Editing an antibody Fv against polysialic acid O-acetyltransferase

The target is a bacterial polysialic acid O-acetyltransferase.

Target sequence: MEVVILNNLIKDAKYLDIKSAPVVIEDHVWIGFNVAILKRVTIGKVAIIGAGSVVTQDVEPFTVVAGNPAKIIKRL

Starting Fv, numbered sequentially along each chain: VH: QVQLQESGPGLVKPSQTLSLTCSFSGFEFTFKPIKLGWIRQPSGKGLEWLAYINPDDDTDYNPSLKSRLTISKDTSKNQVSLKITSVTAADTAVYFCARAYFNNFDYWGQGTLVTVSS VL: DIQMTQSTSSLSASVGDRVTITCRASQRIENLLAWYQQKPGKAVKLLIYYASYLQSGVPSRFSGSGSGTDYTLTISSLQQEDFATYFCQQHHSSPITFGQGTKLEIK

Structure prediction before any mutation:
Amino acid sequence: MEVVILNNLIKDAKYLDIKSAPVVIEDHVWIGFNVAILKRVTIGKVAIIGAGSVVTQDVEPFTVVAGNPAKIIKRL
Amino acid sequence: QVQLQESGPGLVKPSQTLSLTCSFSGFEFTFKPIKLGWIRQPSGKGLEWLAYINPDDDTDYNPSLKSRLTISKDTSKNQVSLKITSVTAADTAVYFCARAYFNNFDYWGQGTLVTVSS
Amino acid sequence: DIQMTQSTSSLSASVGDRVTITCRASQRIENLLAWYQQKPGKAVKLLIYYASYLQSGVPSRFSGSGSGTDYTLTISSLQQEDFATYFCQQHHSSPITFGQGTKLEIK
């Protein structure tokens, strides 16, 4: 299991393709402190990831997820 | 400039296997939330989803047809294929290849007509 | 399976009209609904996703609304190129299912 750890990425994100751990973060994503994202996960645009979350699956656009494993807590 | 082009036999006899191919271009089939799939429409009727496949070979099939369907991909040729076994007249339809992004079909081919007739 | 019902199969309207097309799901689908436009001889086009978000390149006269089981596509001022068949689609649960379609015809 390979993991990408994002230690503090809180802002409107531009599209990112992280080559070393194929994690895709689309536009305008917010990511809280100490989030772990498994490899080959795509975070859809305008998604919000709660602090301390472990993201194990793709995150749909326009959703808020949190927890370990991260689950949808609301739709925007 | 995402493009999808279906290719099929046009006419198939009952009990035979229908083979369809979708050639795609204008995007890389590497993002897991991108799926390629097949949707059909009998003449004058609604749309019926058949199957889709993602870059990791995760597949999903319409359970009403699952025993007769096989979806596969050939990444070296930028193609996705569907086979339907034991066809009958009920399988006569226009067959669409479509791309899904998080399960919303954002690009469709023009469709190919397949007629099942003796 | 979730059935998607478009109660109106055909609708006549004139250029400039405000048109609404409805879609009802057999259970709650949490806004996981898309609208498509189909014209003869042309590729099907995605208009609206997640019930209310406009797909890139789609004119702003198209809008979507609804929640729970009841969803609506609205065309605020109908144009000549909008005469087509419109389908809703849910992806809340597999299998993916579509409404039967509503054909919008010139009056």

All structures and binding outcomes here are computed predictions, and none has been measured.

1. The first mutant is heavy-chain T30E+Y101T. In the starting Fv, our working design, T30 in CDR-H1 makes a backbone hydrogen bond to target R40, while Y101 in CDR-H3 hydrogen-bonds to target E26 and lies against both it and P61. The pair is predicted to destabilize binding. The mutant cannot be placed reliably on the target, so there are no new contacts to read. Threonine may be too short to do the tyrosine's job, but its effect cannot be separated from that of the new glutamate.

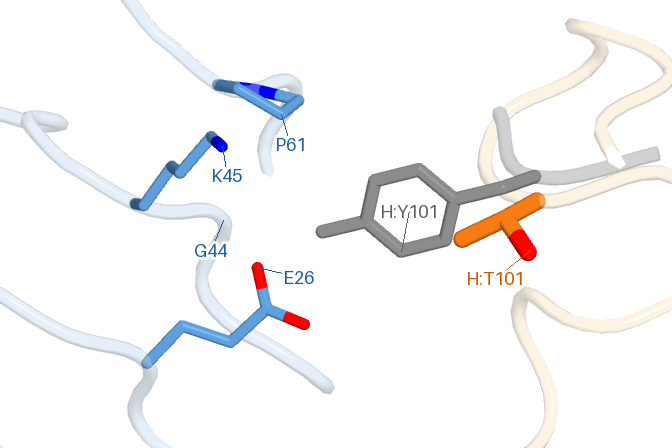
Heavy-chain Y101T, with the old side chain in gray, the new one in orange, and target E26, G44, K45 and P61 in blue. Each close-up shows one of several predicted models, with close polar atoms joined by dashes; a bond that most other predictions lack is treated as absent in the text.

2. Heavy-chain T30E+P33N puts both edits in CDR-H1, where T30 has its backbone bond to target R40 and P33 rests on target T42 and D58. With these edits in place, predicted binding falls. Again no trustworthy arrangement of the complex emerges. Removing a proline could loosen the loop, although T30E is common to both mutants so far and could equally be responsible.

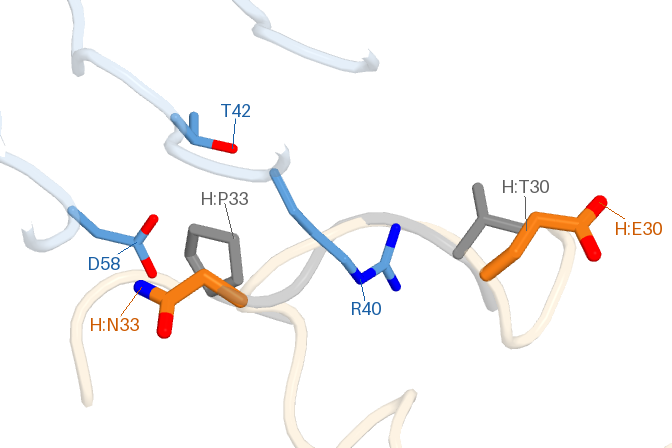
Heavy-chain T30E+P33N, superimposed on the earlier design's pose, with target R40, T42 and D58.

3. Heavy-chain D56E adds a methylene to a CDR-H2 aspartate that lies against target R40 and forms a salt bridge with it. Against this target, the edit is expected to make a worse binder. The model leaves the glutamate's contacts uncertain. Since the charge is unchanged, the likely issue is the reach or flexibility of the longer side chain.

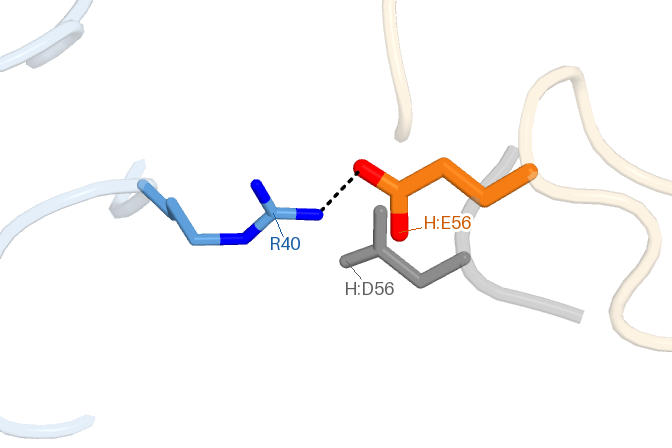
Heavy-chain D56E beside target R40.

4. Light-chain Y50T replaces a CDR-L2 tyrosine that sits against target P61. This mutant is predicted to lose affinity. It has no dependable docked position, but aromatic rings pack well against proline, and a small polar threonine plausibly covers too little of this surface.

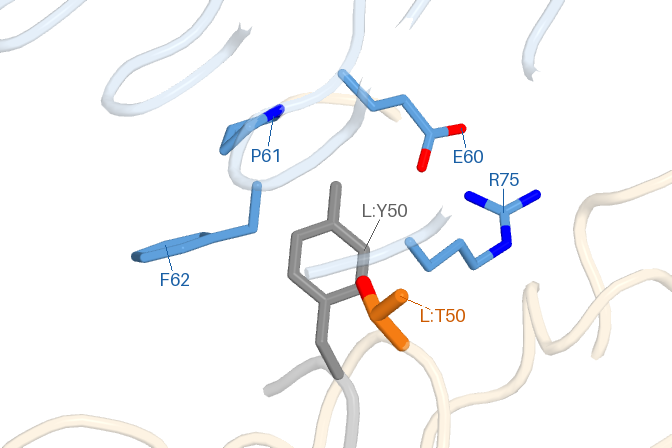
Light-chain Y50T with target E60, P61, F62 and R75.

5. Further along CDR-L2, light-chain Y53R changes a residue that leans on target F62 and hydrogen-bonds to the backbone of target L76. The computed effect on binding is stabilizing, and Y53R enters the working design. Arginine keeps the tyrosine's interactions, while heavy-chain P33 loses its packing against target D58, so the contacts alone do not explain the gain. A guanidinium group can stack on a phenyl ring and donate hydrogen bonds to backbone oxygen, and it may simply suit this spot better.

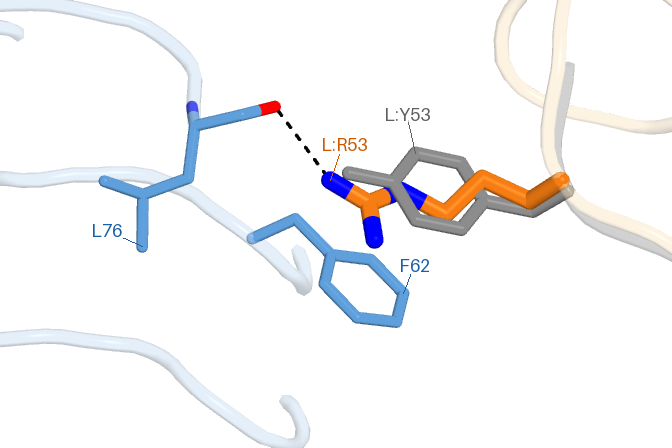
Light-chain Y53R with target F62 and L76.

6. Heavy-chain D56Y + light-chain R53Q alters the aspartate paired with target R40 together with the arginine that meets target F62 and the L76 backbone. With both in place, modelled binding falls sharply. The complex is too uncertain to assign contacts. Tyrosine cannot form the salt bridge, and glutamine lacks arginine's charge and broad, flat end group, so either edit could contribute.

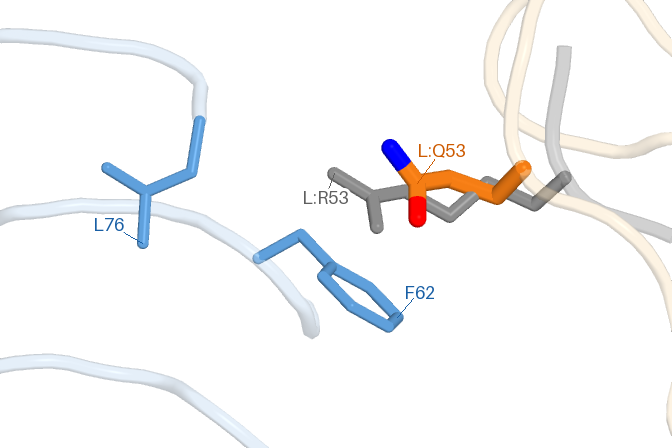
Light-chain R53Q with target F62 and L76.

7. Next is heavy-chain T30W+F102H. T30 bonds through its backbone to target R40, and F102 in CDR-H3 lies across target G44 and the stretch from D58 to P61. The combination makes for a worse predicted binder, with no well-defined placement on the target. A smaller, more polar histidine may fill the phenylalanine's site poorly, though a bulky tryptophan in CDR-H1 could also interfere.

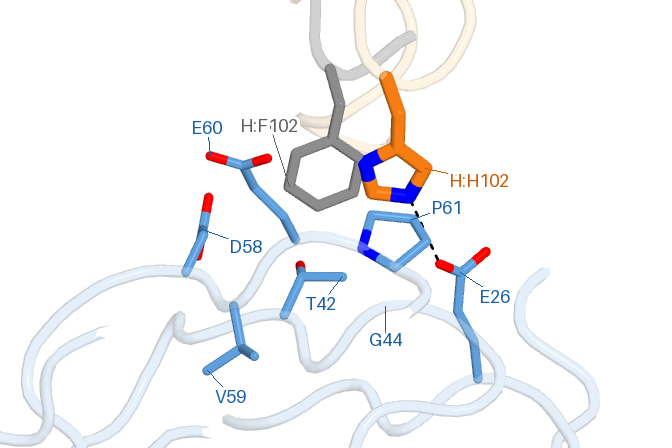
Heavy-chain F102H among target E26, T42, G44 and D58 through P61.

8. Heavy-chain T30H+F102L returns to the same positions, the threonine bonded to target R40 and the ring that covers target G44 and D58 through P61. The mutant is expected to lose a great deal of affinity. Its binding geometry is unresolved. Leucine stays hydrophobic but gives up the flat ring, which hints that shape matters at position 102, although the histidine at position 30 confounds that reading.

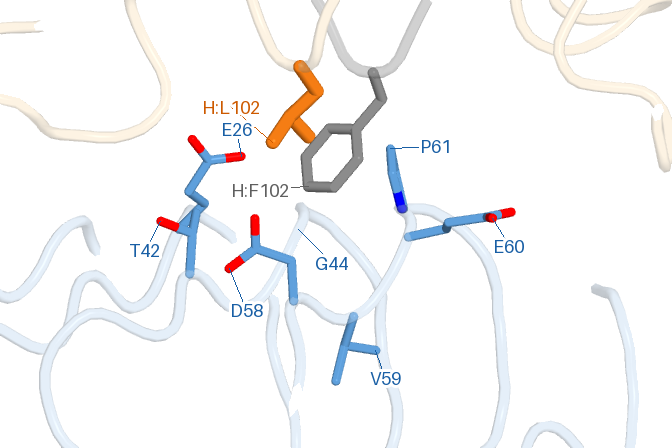
Heavy-chain F102L among target E26, T42, G44 and D58 through P61.

9. Heavy-chain K32R exchanges one basic residue for another in CDR-H1. The lysine forms a salt bridge with target D58, lies against target R40 and hydrogen-bonds to the R40 backbone. The edit is predicted to stabilize binding and joins light-chain Y53R in the working design. Arginine preserves those interactions and also packs against target D58, as heavy-chain P33 now does again. Its positive charge comes close to that of target R40, but the fuller fit around the aspartate appears to outweigh any repulsion.

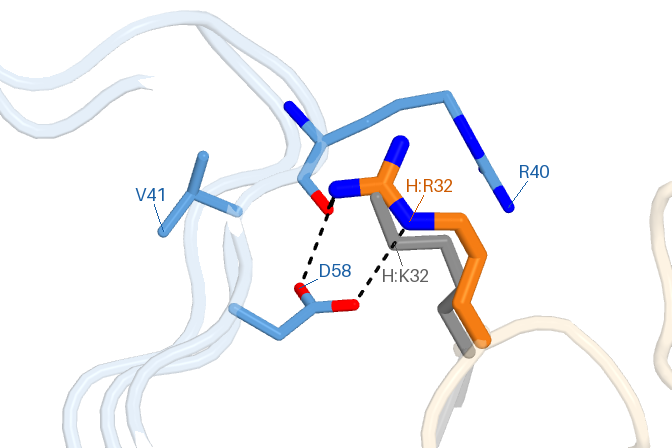
Heavy-chain K32R with target R40, V41 and D58.

10. Light-chain Y50I replaces a tyrosine that, in the current model, hydrogen-bonds to target E60 and spreads over E60, P61 and F62. With isoleucine in place, computed binding drops. The new side chain touches only target P61, and light-chain H91 also loses its hydrogen bond to target E60. In this background, the cost probably comes from covering less surface and depriving that glutamate of polar partners.

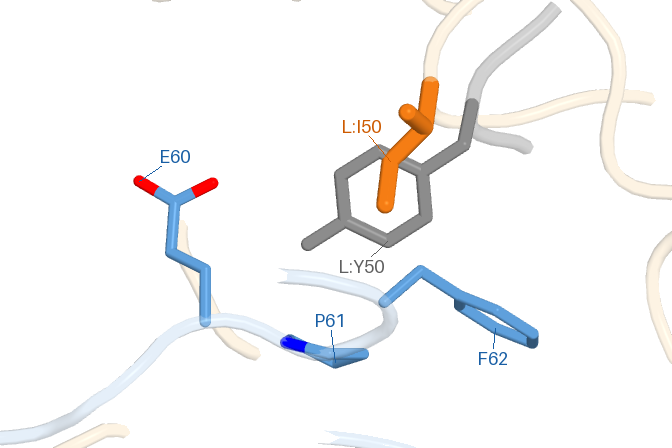
Light-chain Y50I with target E60, P61 and F62.

11. Heavy-chain F31Y adds a hydroxyl to the CDR-H1 ring that rests on target V24. The prediction is an essentially unchanged binder, and the working design keeps F31. Tyrosine meets the same valine and its hydroxyl finds no partner on the target, which would account for the level result.

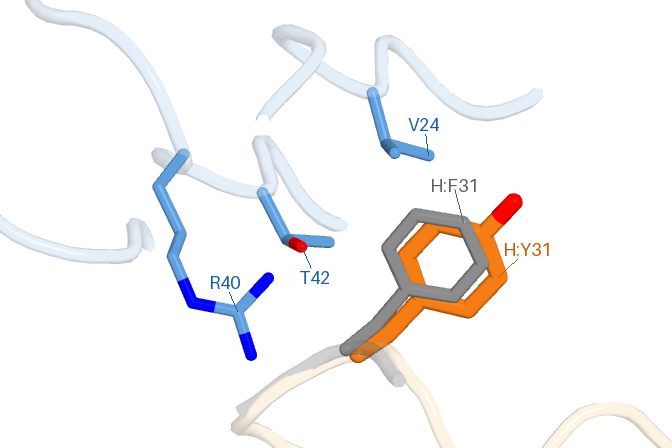
Heavy-chain F31Y with target V24, R40 and T42.

12. In heavy-chain P55A+Y101K, the CDR-H2 proline has no consistent contact with the target, whereas the CDR-H3 tyrosine hydrogen-bonds to target E26 and lies against E26 and P61. This mutant is predicted to gain affinity, and both edits pass into the working design. K101 forms a salt bridge with target E26, A55 just grazes target R40, and heavy-chain F102 no longer packs against target D58. The new charge pair is an appealing explanation, since lysine has both the length and the charge to engage a glutamate. Neither edit is tried alone, however, and freeing CDR-H2 from its proline may also help.

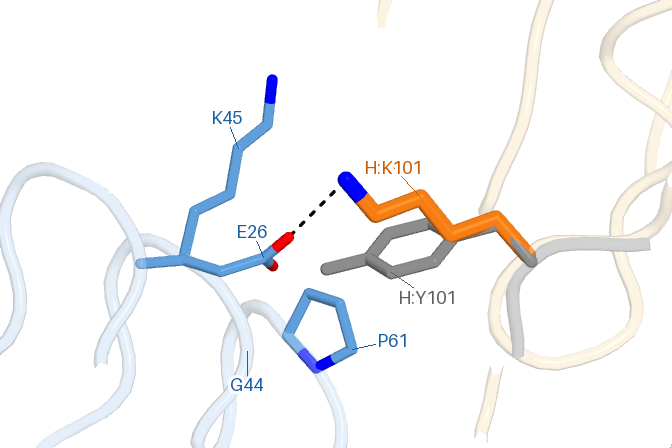
Heavy-chain Y101K with target E26, G44, K45 and P61.

13. Heavy-chain D56E comes up again, now with alanine next door and the aspartate still salt-bridged to target R40. The predicted effect is destabilizing for binding. This time the glutamate can be seen to keep the salt bridge, so no lost contact accounts for the decline. The same outcome in two backgrounds suggests that the shorter aspartate holds its carboxylate in a better position, or with less conformational cost.

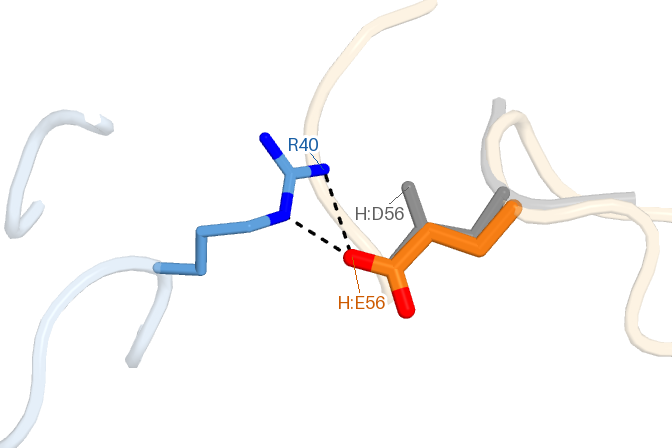
Heavy-chain D56E with target R40.

14. Heavy-chain D56R reverses the charge on that same partner of target R40. With arginine there, predicted binding falls steeply. R56 lies against target R40, putting like charges side by side. Heavy-chain T30 also loses its backbone bond to R40, and heavy-chain R32 no longer packs against that residue or sits near its charge. Turning attraction into repulsion probably displaces the target arginine, so an edit in CDR-H2 disturbs the contacts of CDR-H1 as well.

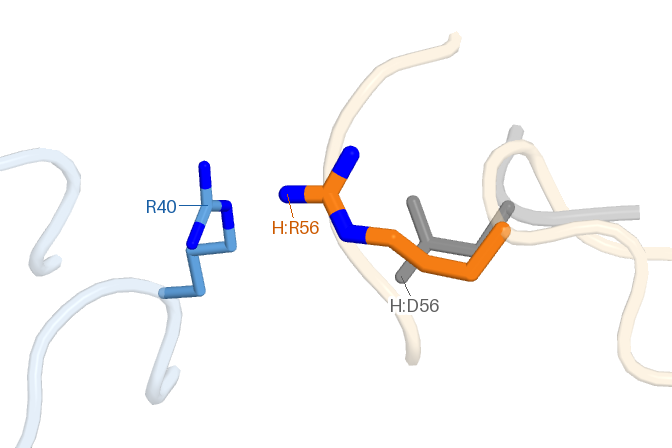
Heavy-chain D56R beside target R40.

15. Heavy-chain R32Y+F102L involves the arginine that bridges target D58 and the R40 backbone, and the phenylalanine that now covers target T42, G44, V59, E60 and P61. Together the edits make for a much worse binder in the prediction. No reliable complex is available to inspect. Tyrosine cannot supply the charge that pairs with target D58, and leucine again removes the ring. Both mutants carrying F102L fare very poorly, but each has a second edit that could share the blame.

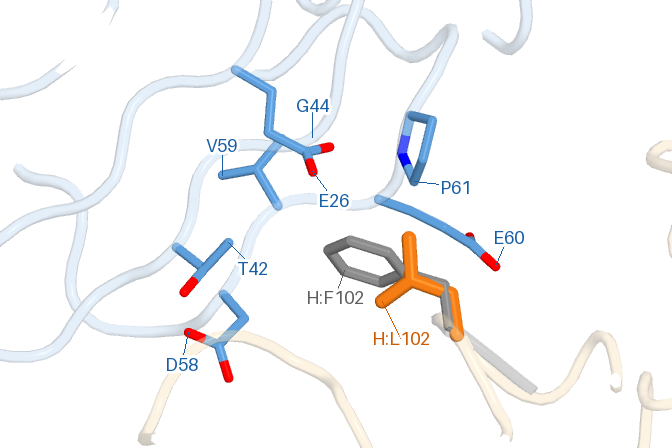
Heavy-chain F102L, overlaid on the earlier design's pose, with target E26, T42, G44 and D58 through P61.

16. Heavy-chain F31V + light-chain Y50I swaps two aromatics for branched aliphatic residues. F31 rests on target V24, while Y50 hydrogen-bonds to target E60 and covers E60 through F62. The mutant is expected to gain affinity, and the working design takes both edits. V31 only brushes target V24, R40 and T42, and I50 now sits against target F62, where in mutant 10 it met P61. These sparse contacts do not readily explain the gain. Y50I alone was unfavorable earlier, so either F31V more than pays for it, or the isoleucine fits differently alongside F31V and the intervening heavy-chain P55A+Y101K.

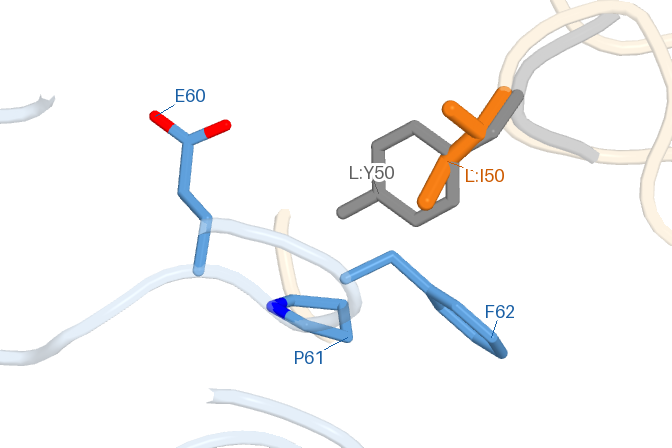
Light-chain Y50I beside target E60, P61 and F62.

17. Heavy-chain D56G + light-chain L32Q changes the aspartate paired with target R40 and a CDR-L1 leucine that lies against target R75. The pair is computed to be strongly destabilizing for binding. Q32 keeps the contact with R75 and adds a hydrogen bond to target E60, and heavy-chain F102 picks up target T42. G56, however, has no lasting contact with the target, heavy-chain T30 loses its backbone bond to R40, and heavy-chain R32 is no longer near that residue's charge. The resemblance to D56R points to the missing aspartate as the likelier cause, though L32Q is never tested separately.

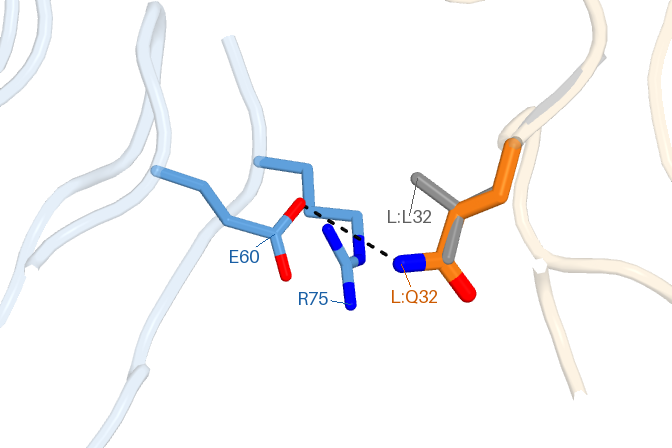
Light-chain L32Q with target E60 and R75.

The best design overall is mutant 16, which carries heavy-chain F31V+K32R+P55A+Y101K and light-chain Y50I+Y53R. It is predicted to bind far better than the starting Fv, and its interface is modelled with confidence.

Final sequence: VH: QVQLQESGPGLVKPSQTLSLTCSFSGFEFTVRPIKLGWIRQPSGKGLEWLAYINADDDTDYNPSLKSRLTISKDTSKNQVSLKITSVTAADTAVYFCARAKFNNFDYWGQGTLVTVSS VL: DIQMTQSTSSLSASVGDRVTITCRASQRIENLLAWYQQKPGKAVKLLIYIASRLQSGVPSRFSGSGSGTDYTLTISSLQQEDFATYFCQQHHSSPITFGQGTKLEIK

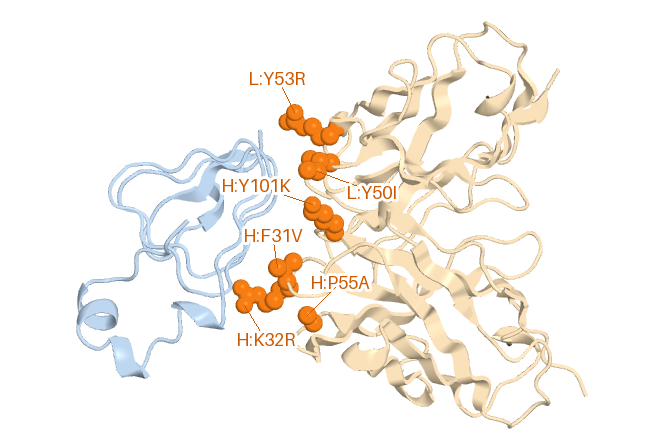
The whole final complex, with the target in pale blue, the binder in pale orange and the side chains that differ from the start as orange spheres.

On this mostly loop-built surface, the predictions favor well-placed charges around an aromatic contact. The clearest preference is for aspartate at heavy-chain 56, facing target R40. Arginine is preferred to lysine at heavy-chain 32, where it links target D58 to the R40 backbone. Lysine at heavy-chain 101 complements target E26, although its benefit is seen only together with P55A. Heavy-chain F102 covers target G44 and V59 through P61, with heavy-chain T30 bonding to target R40 and P33 resting on target T42 and D58. Every mutant that alters F102, T30 or P33 is predicted to bind more weakly, but all of them carry paired edits.

On the light chain, the predictions favor arginine at 53, against target F62 and the L76 backbone. Light-chain E30 and L32 hold target R75 through a salt bridge and packing respectively, and light-chain Y49 lies against target F62, though E30 and Y49 are never varied. Light-chain 50 seems to need a substantial nonpolar surface, with isoleucine favored only in the later design that also has valine at heavy-chain 31, a position that needs no ring there.

The predictions argue against lengthening or reversing the acid at heavy-chain 56 and against shrinking light-chain 50 to threonine. With less certainty, they also discourage removing that acid, the ring at heavy-chain 102, or the positive charge at heavy-chain 32 or light-chain 53.